# Designing a minibinder against a bacterial DUF3253 domain-containing protein

Target sequence: MSKASDAAPDVNIQEREIETRMLELLGQRSPGSSICPSDVARSLASEERAWRALMEPVRSTAESLARRGVVRVTQGTSDVDLSQPVKGPVRIRRGADWPE

Starting binder: MSKEELIRESLEAIEEVHRVAEELSYLSNRELYENPRFVAAKDRVYDLYFELVEKYPNKEFSEKFSSPDSTVEYIIEAIRFLIKKILENQ

Structure prediction before any mutation:
Amino acid sequence: MSKASDAAPDVNIQEREIETRMLELLGQRSPGSSICPSDVARSLASEERAWRALMEPVRSTAESLARRGVVRVTQGTSDVDLSQPVKGPVRIRRGADWPE
Amino acid sequence: MSKEELIRESLEAIEEVHRVAEELSYLSNRELYENPRFVAAKDRVYDLYFELVEKYPNKEFSEKFSSPDSTVEYIIEAIRFLIKKILENQ
Repeated sequence: MSKASDAAPDVNIQEREIETRMLELLGQRSPGSSICPSDVARSLASEERAWRALMEPVRSTAESLARRGVVRVTQGTSDVDLSQPVKGPVRIRRGADWPE
Repeated sequence: MSKEELIRESLEAIEEVHRVAEELSYLSNRELYENPRFVAAKDRVYDLYFELVEKYPNKEFSEKFSSPDSTVEYIIEAIRFLIKKILENQ
């Protein structure tokens, strides 16, 4: 059960990298724009197997940032809650607490 | 936008994504997905996808394309399927 120190640093580094890249990509666009989770994944890995493996971590990161209000996760004009089952593609947008 | 216009715009947007990707085939995958021309073409496809889904809800579509997979390839497949369903209901 306990695989403490070695697993924790790797997980924290990956989550931090994903968060940093997500905010960077979204911040490079106009305030009203959006990105999709695959934009983030593909920017972090070039091989299809590798960036597809990042899709779930990317969505998890978006969920966490959305809970903090840093981003919004939407389908069309509606906010969606990634802690619940969501059908279909989502977009990630700047949230009310976007750092700027 | 009328039904006919939305279908035409969607198919044209799909072709534009493919055309831009072909023209930029010398770029790495990372460079392509950050390229402003490709980003704009891809974003257009996403915009049309959400308009199609909102205006022409379809139960079979929502069951088949339920994944949150946000890749442009998935979205293109979804658009083509939904357009087929719209045309079948005419």

All structures and outcomes here are computational predictions, and none has been tested experimentally.

## Helices 2 and 3 and the contacts around them

The first design changes V to Y at position 39, in helix 3, which presumably makes it superior to the starting binder in modelled binding. The valine only grazes the target's R29, whereas the tyrosine lies against it, probably thanks to its longer reach. The binder's Y33 also gains a backbone hydrogen bond to that arginine, while its D43 loses a salt bridge to it. This design becomes the parent.

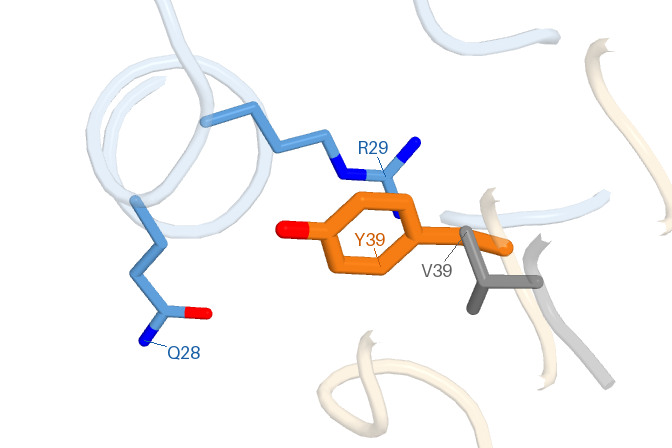
V to Y at position 39, with the old side chain in gray, the new one in orange and the target's Q28 and R29 in blue. The close-ups each come from a single predicted structure, whose polar contacts are dashed; the description keeps to bonds found in a majority of the models.

Introducing R to M at position 30 and D to A at position 69 is predicted to decrease affinity sharply. In helix 2, R30 pairs with the target's E24 and contacts its R21, while the loop residue D69 pairs with the target's R59. Both replacements merely skim the surface. The lost salt bridges are a likely cause, though their costs cannot be separated.

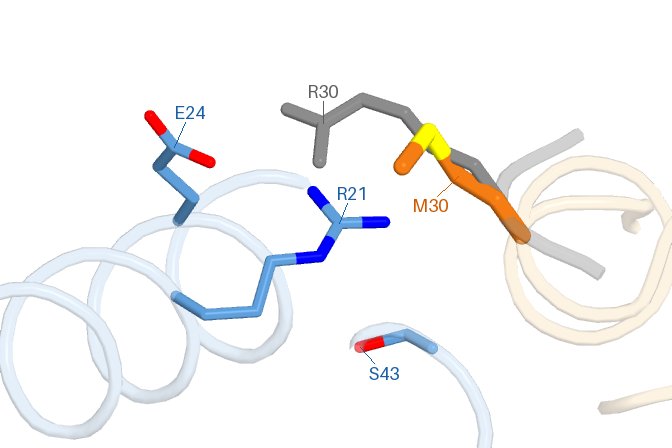
R to M at position 30, with the target's R21, E24 and S43.

In the variant with Y to F at position 39 and E to R at position 73, predicted recognition of the target is much poorer. The phenylalanine still meets the target's R29 and adds its I35 and D39. In helix 5, however, E73 had a salt bridge to the target's R42, and the arginine finds no stable partner. I suspect the charge reversal, although it is not tested alone.

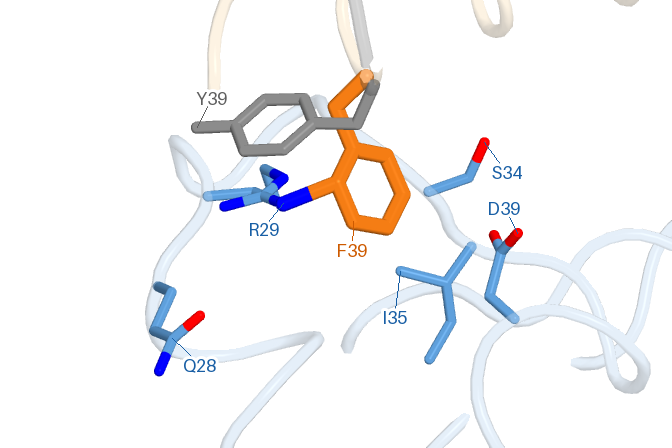
Y to F at position 39, near the target's R29, I35 and D39.

For binding the target, Y to V at position 46 with F to V at position 50 is expected to be inferior to the parent. These helix 3 rings cover the target's C36 and R91, and its Q75, G76 and P89, respectively. V46 keeps only the arginine, and V50 scarcely reaches the glycine. Valine seems too short to span this surface.

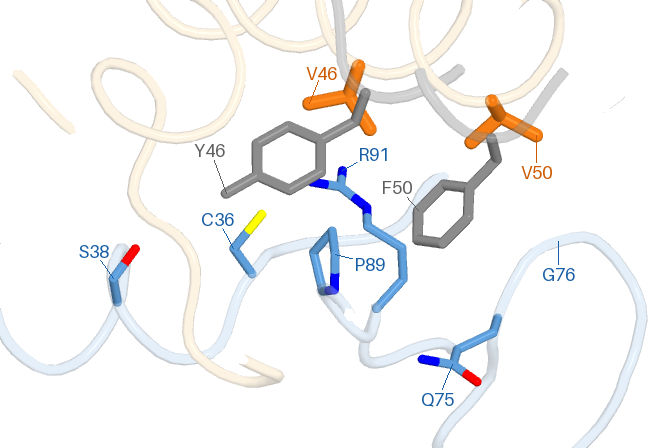
Y to V at position 46 and F to V at position 50, with the target's C36, Q75, G76, P89 and R91.

## The loop and its neighbours

Introducing P to G at position 68 and I to R at position 75 greatly lowers the computed affinity. Proline and glycine both make only glancing contact around the target's G88 and P89, and the arginine rests on that P89 as the isoleucine did. These contacts explain little. A floppier loop, or a charge at a hydrophobic position in helix 5, could be responsible.

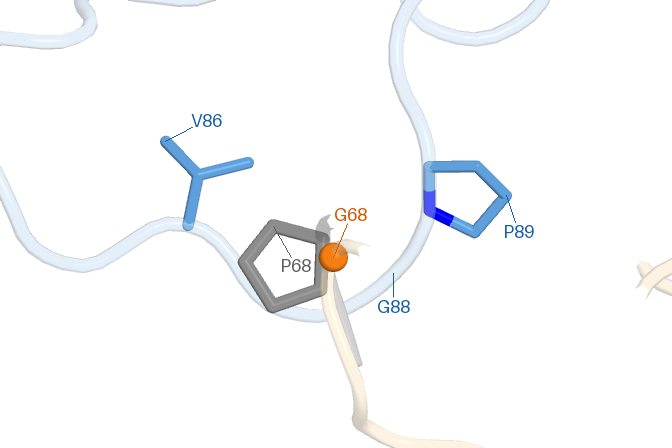
P to G at position 68, beside the target's V86, G88 and P89.

With K to Q at position 42 and S to L at position 70, modelled recognition is poorer. The glutamine, in helix 3, gives up the lysine's salt bridge to the target's D39. The leucine stays against the target's P89 but loses the serine's backbone hydrogen bond to the target's S38. Either polar loss may outweigh the relief of removing a positive charge near the target's R29.

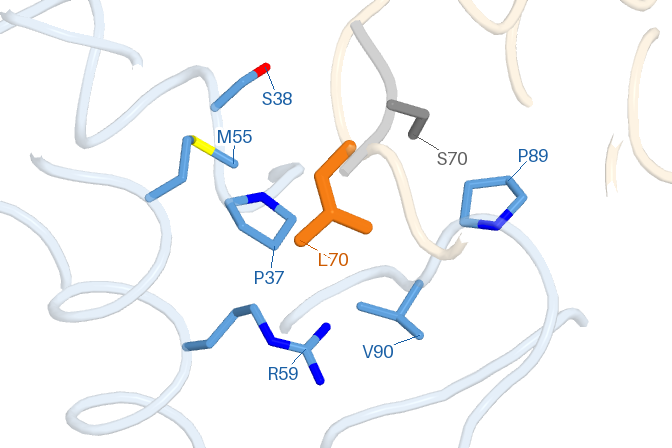
S to L at position 70, with the target's P37, S38, M55 and P89.

In terms of predicted binding, D to E at position 69 with S to D at position 70 makes the binder superior to the parent. The longer acid at 69 switches its salt bridge from the target's R59 to its R52. D70 nestles against the target's C36, P37, S38 and P89, hydrogen bonding to both the backbone and the side chain of that serine. This part of the target appears to begin a helix, where exposed backbone amides would welcome a carboxylate. Both mutations are carried forward, and the credit belongs to the pair.

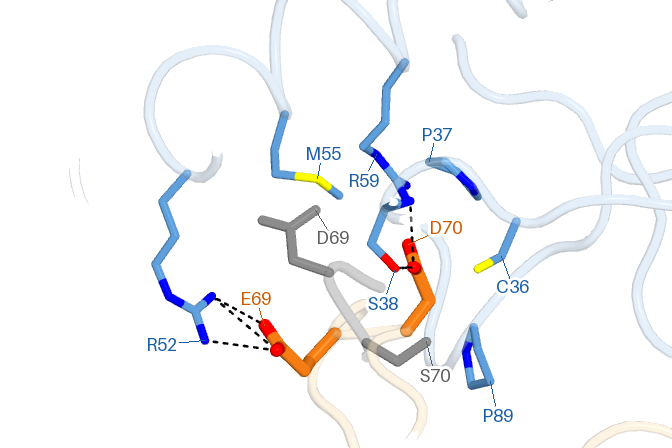
D to E at position 69 and S to D at position 70, with the target's C36, P37, S38, R52 and R59.

Introducing S to A at position 66 and P to D at position 68 leaves the expected affinity about the same. The aspartate forms a salt bridge and a backbone hydrogen bond with the target's R59, which the proline hardly reached. Meanwhile, position 66 loses its main-chain hydrogen bond to the target's G88. Gain and loss may cancel, and the parent is retained.

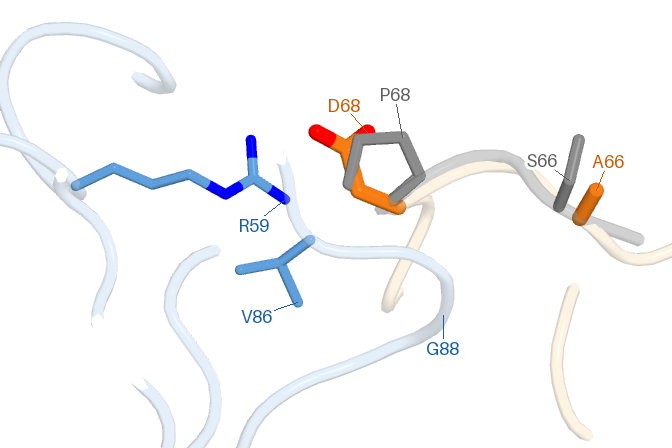
S to A at position 66 and P to D at position 68, with the target's R59, V86 and G88.

## Helices and loop around the target's C36 and S38

In the variant with D to Y at position 43, computed recognition is far poorer. This helix 3 aspartate pairs with the target's R91. The tyrosine instead leans on the target's I35 and R91 and hydrogen bonds to its D39 and the backbone of its C36, while the binder's N29 and R30 lose contacts. A busier interface need not be a better one: the ring removes a charge pair and may nudge helix 2 out of place.

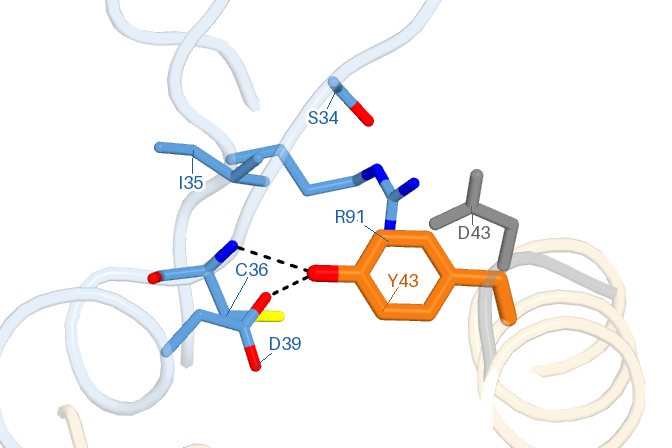
D to Y at position 43, with the target's I35, C36, D39 and R91.

As a binder, the design with Y to L at position 46 and D to S at position 70 is predicted to be inferior to the parent. The leucine holds the target's R91 but no longer reaches its C36. The serine still hydrogen bonds to the target's S38, but lacks the aspartate's charge and its packing against the target's P37 and S38. Both mutations plausibly loosen the same patch.

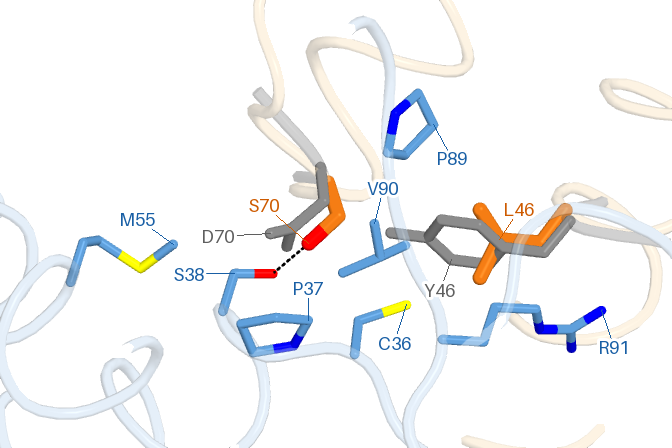
Y to L at position 46 and D to S at position 70, with the target's C36, P37, S38 and R91.

Introducing R to L at position 30 and D to Y at position 70 decreases the modelled affinity severely. The binder can no longer be placed reliably on the target, so there are no new contacts to read. Losing R30's salt bridge to the target's E24, or D70's hold on the target's S38, could each contribute.

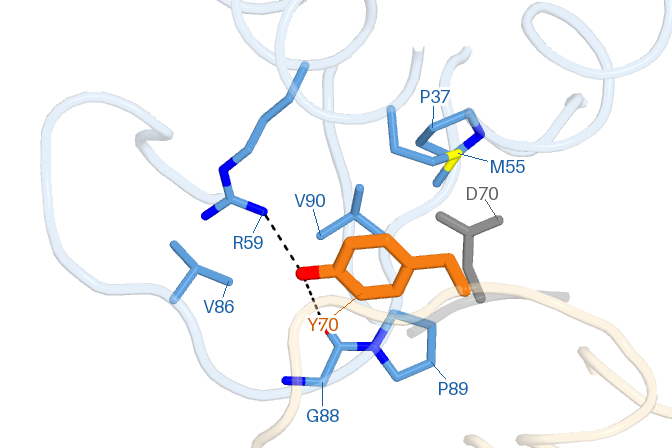
D to Y at position 70, with the target's P37, M55, R59 and P89.

With K to R at position 42 and D to Q at position 70, recognition is predicted to be much poorer. The new arginine preserves the salt bridge to the target's D39 but approaches the target's own R42, a like charge. The glutamine reaches toward the target's M55 and the backbone of its G88 and V90, keeping only a backbone hydrogen bond to its S38. Repulsion and a poorer fit at 70 are both plausible causes.

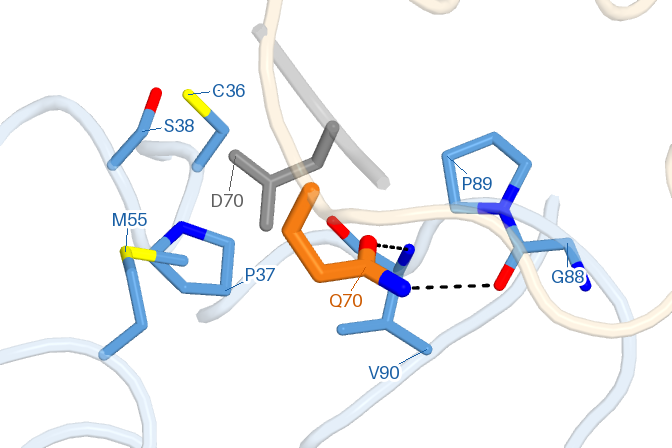
D to Q at position 70, with the target's S38, M55, G88 and V90.

In computed binding, E to P at position 34 with D to F at position 70 leaves the binder far inferior to the parent. The proline trades a salt bridge with the target's R21 for contact with its L25, and may distort helix 2. The phenylalanine lies on the target's G88 and P89, and its ring cannot supply the aspartate's hydrogen bonds.

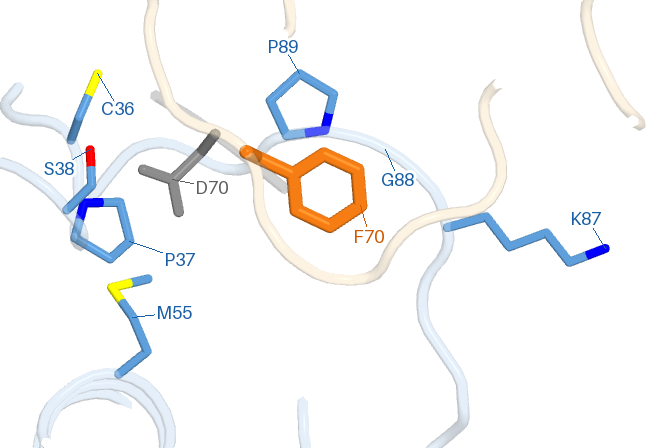
D to F at position 70, with the target's S38, G88 and P89.

## Contacts with the target's arginines

Introducing F to E at position 50 and P to D at position 68 increases the predicted affinity. Where the phenylalanine only packed, the glutamate hydrogen bonds to the backbone of the target's G76 and forms a salt bridge with its R91, which the binder's D47 now also engages. D68 turns a marginal contact into a salt bridge with the target's R59. The same aspartate brought no net gain alongside A66, which hints at a role for E50 without isolating it. Both mutations pass into the parent.

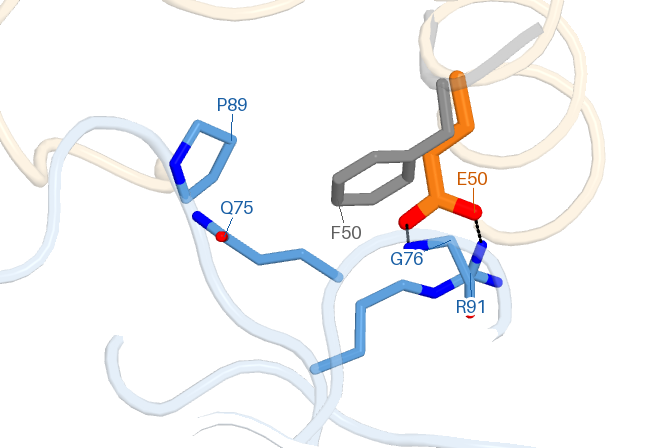
F to E at position 50, with the target's Q75, G76, P89 and R91.

In the variant with D to F at position 70 and E to Y at position 73, modelled recognition is far poorer. The phenylalanine again sits on the target's G88 and P89, away from its C36 and P37, with only a backbone hydrogen bond to its S38. The tyrosine just brushes the target's R42, where the glutamate had a salt bridge. Rings seem poor substitutes for this pair of acids.

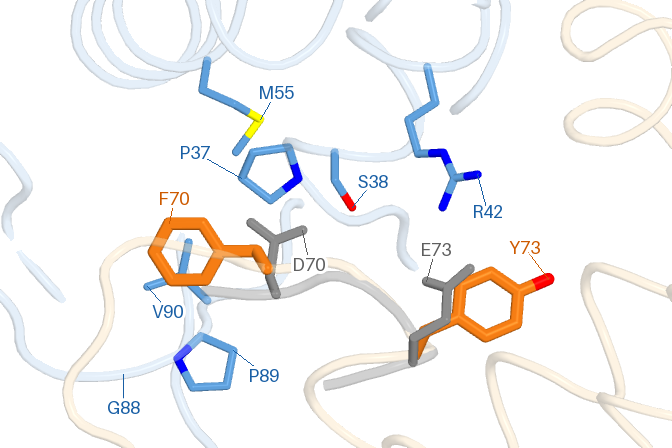
D to F at position 70 and E to Y at position 73, with the target's S38, R42, G88 and P89.

For binding the target, Y to W at position 33 with E to L at position 69 is expected to be far inferior to the parent. The tryptophan covers the target's D39, R42 and S43 as the tyrosine did, but loses the hydrogen bonds to its R42 and R29. The leucine abandons the salt bridge to the target's R52 and makes no lasting contact, and neighbouring loop contacts also slip. Packing alone apparently cannot replace these polar interactions.

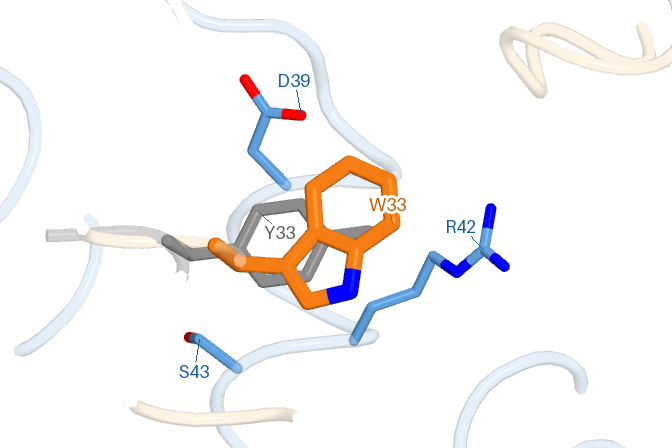
Y to W at position 33, with the target's D39, R42 and S43.

Introducing Y to F at position 39 and E to Y at position 69 lowers the computed affinity. The phenylalanine once more keeps the target's R29 and adds its I35 and D39. Y69 rests against the target's R52 and hydrogen bonds to it, but offers no opposite charge. That may be the cost, though the missing hydroxyl at 39 could also matter.

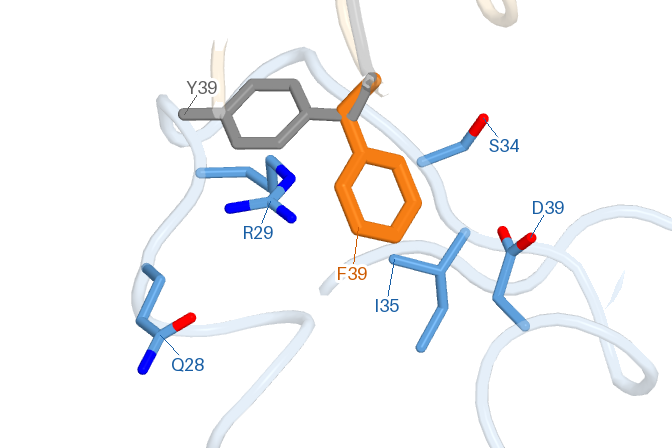
Y to F at position 39, with the target's Q28, R29, S34, I35 and D39.

With D to V at position 47 and D to N at position 68, predicted recognition is essentially intact. The valine disengages from the target's R91, and the binder's E50 loses its salt bridge there too. The asparagine keeps contact with the target's R59 through packing and a backbone hydrogen bond, while the binder's D70 takes over the salt bridge. These charge pairs look replaceable, and the parent stays.

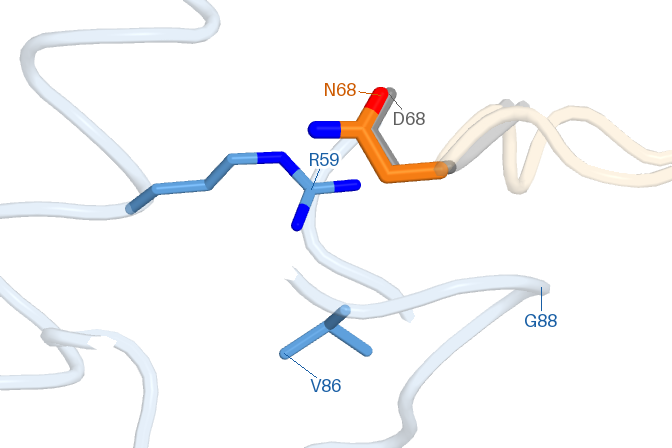
D to N at position 68, with the target's R59, V86 and G88.

## The interface as a whole

The best design carries V to Y at position 39, F to E at position 50, P to D at position 68, D to E at position 69 and S to D at position 70. It is predicted to bind far better than the starting binder, with a confidently modelled interface.

Its sequence: MSKEELIRESLEAIEEVHRVAEELSYLSNRELYENPRFYAAKDRVYDLYEELVEKYPNKEFSEKFSSDEDTVEYIIEAIRFLIKKILENQ

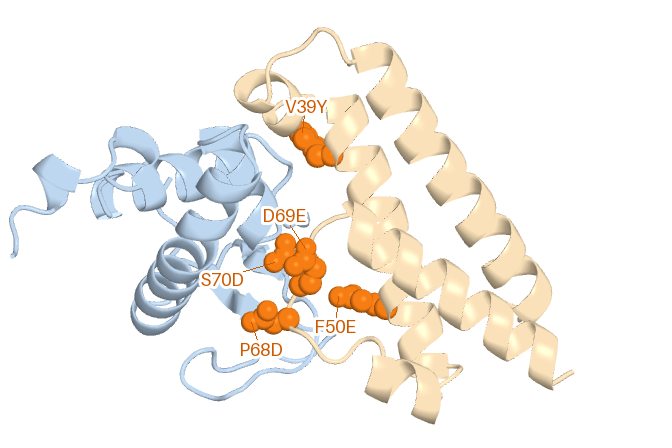
The final complex, with the target in pale blue, the binder in pale orange and the side chains that differ from the start as orange spheres.

The predictions favor a binder that meets this arginine-rich surface with well-placed acids. In the loop, that means aspartate at 70 against the target's C36 to S38, and glutamate at 69 for its R52. On the helices, it means aspartate at 43 for the target's R91 and glutamate at 73 for its R42. Glutamate at 50 suits the edge by the target's G76, while the charges at 47 and 68 appear dispensable.

They also favor tyrosines at 33, 39 and 46, lying against the target's R42, R29 and R91 respectively, and keeping the binder's R30 and K42 opposite the target's E24 and D39. Only positions 39 and 43 are tested alone, so the other preferences are inferred from paired mutations. The predictions argue against larger side chains at 70, tyrosine at 43, small aliphatic replacements at 46, and giving up the acids at 69 and 73, even where the replacement adds contacts.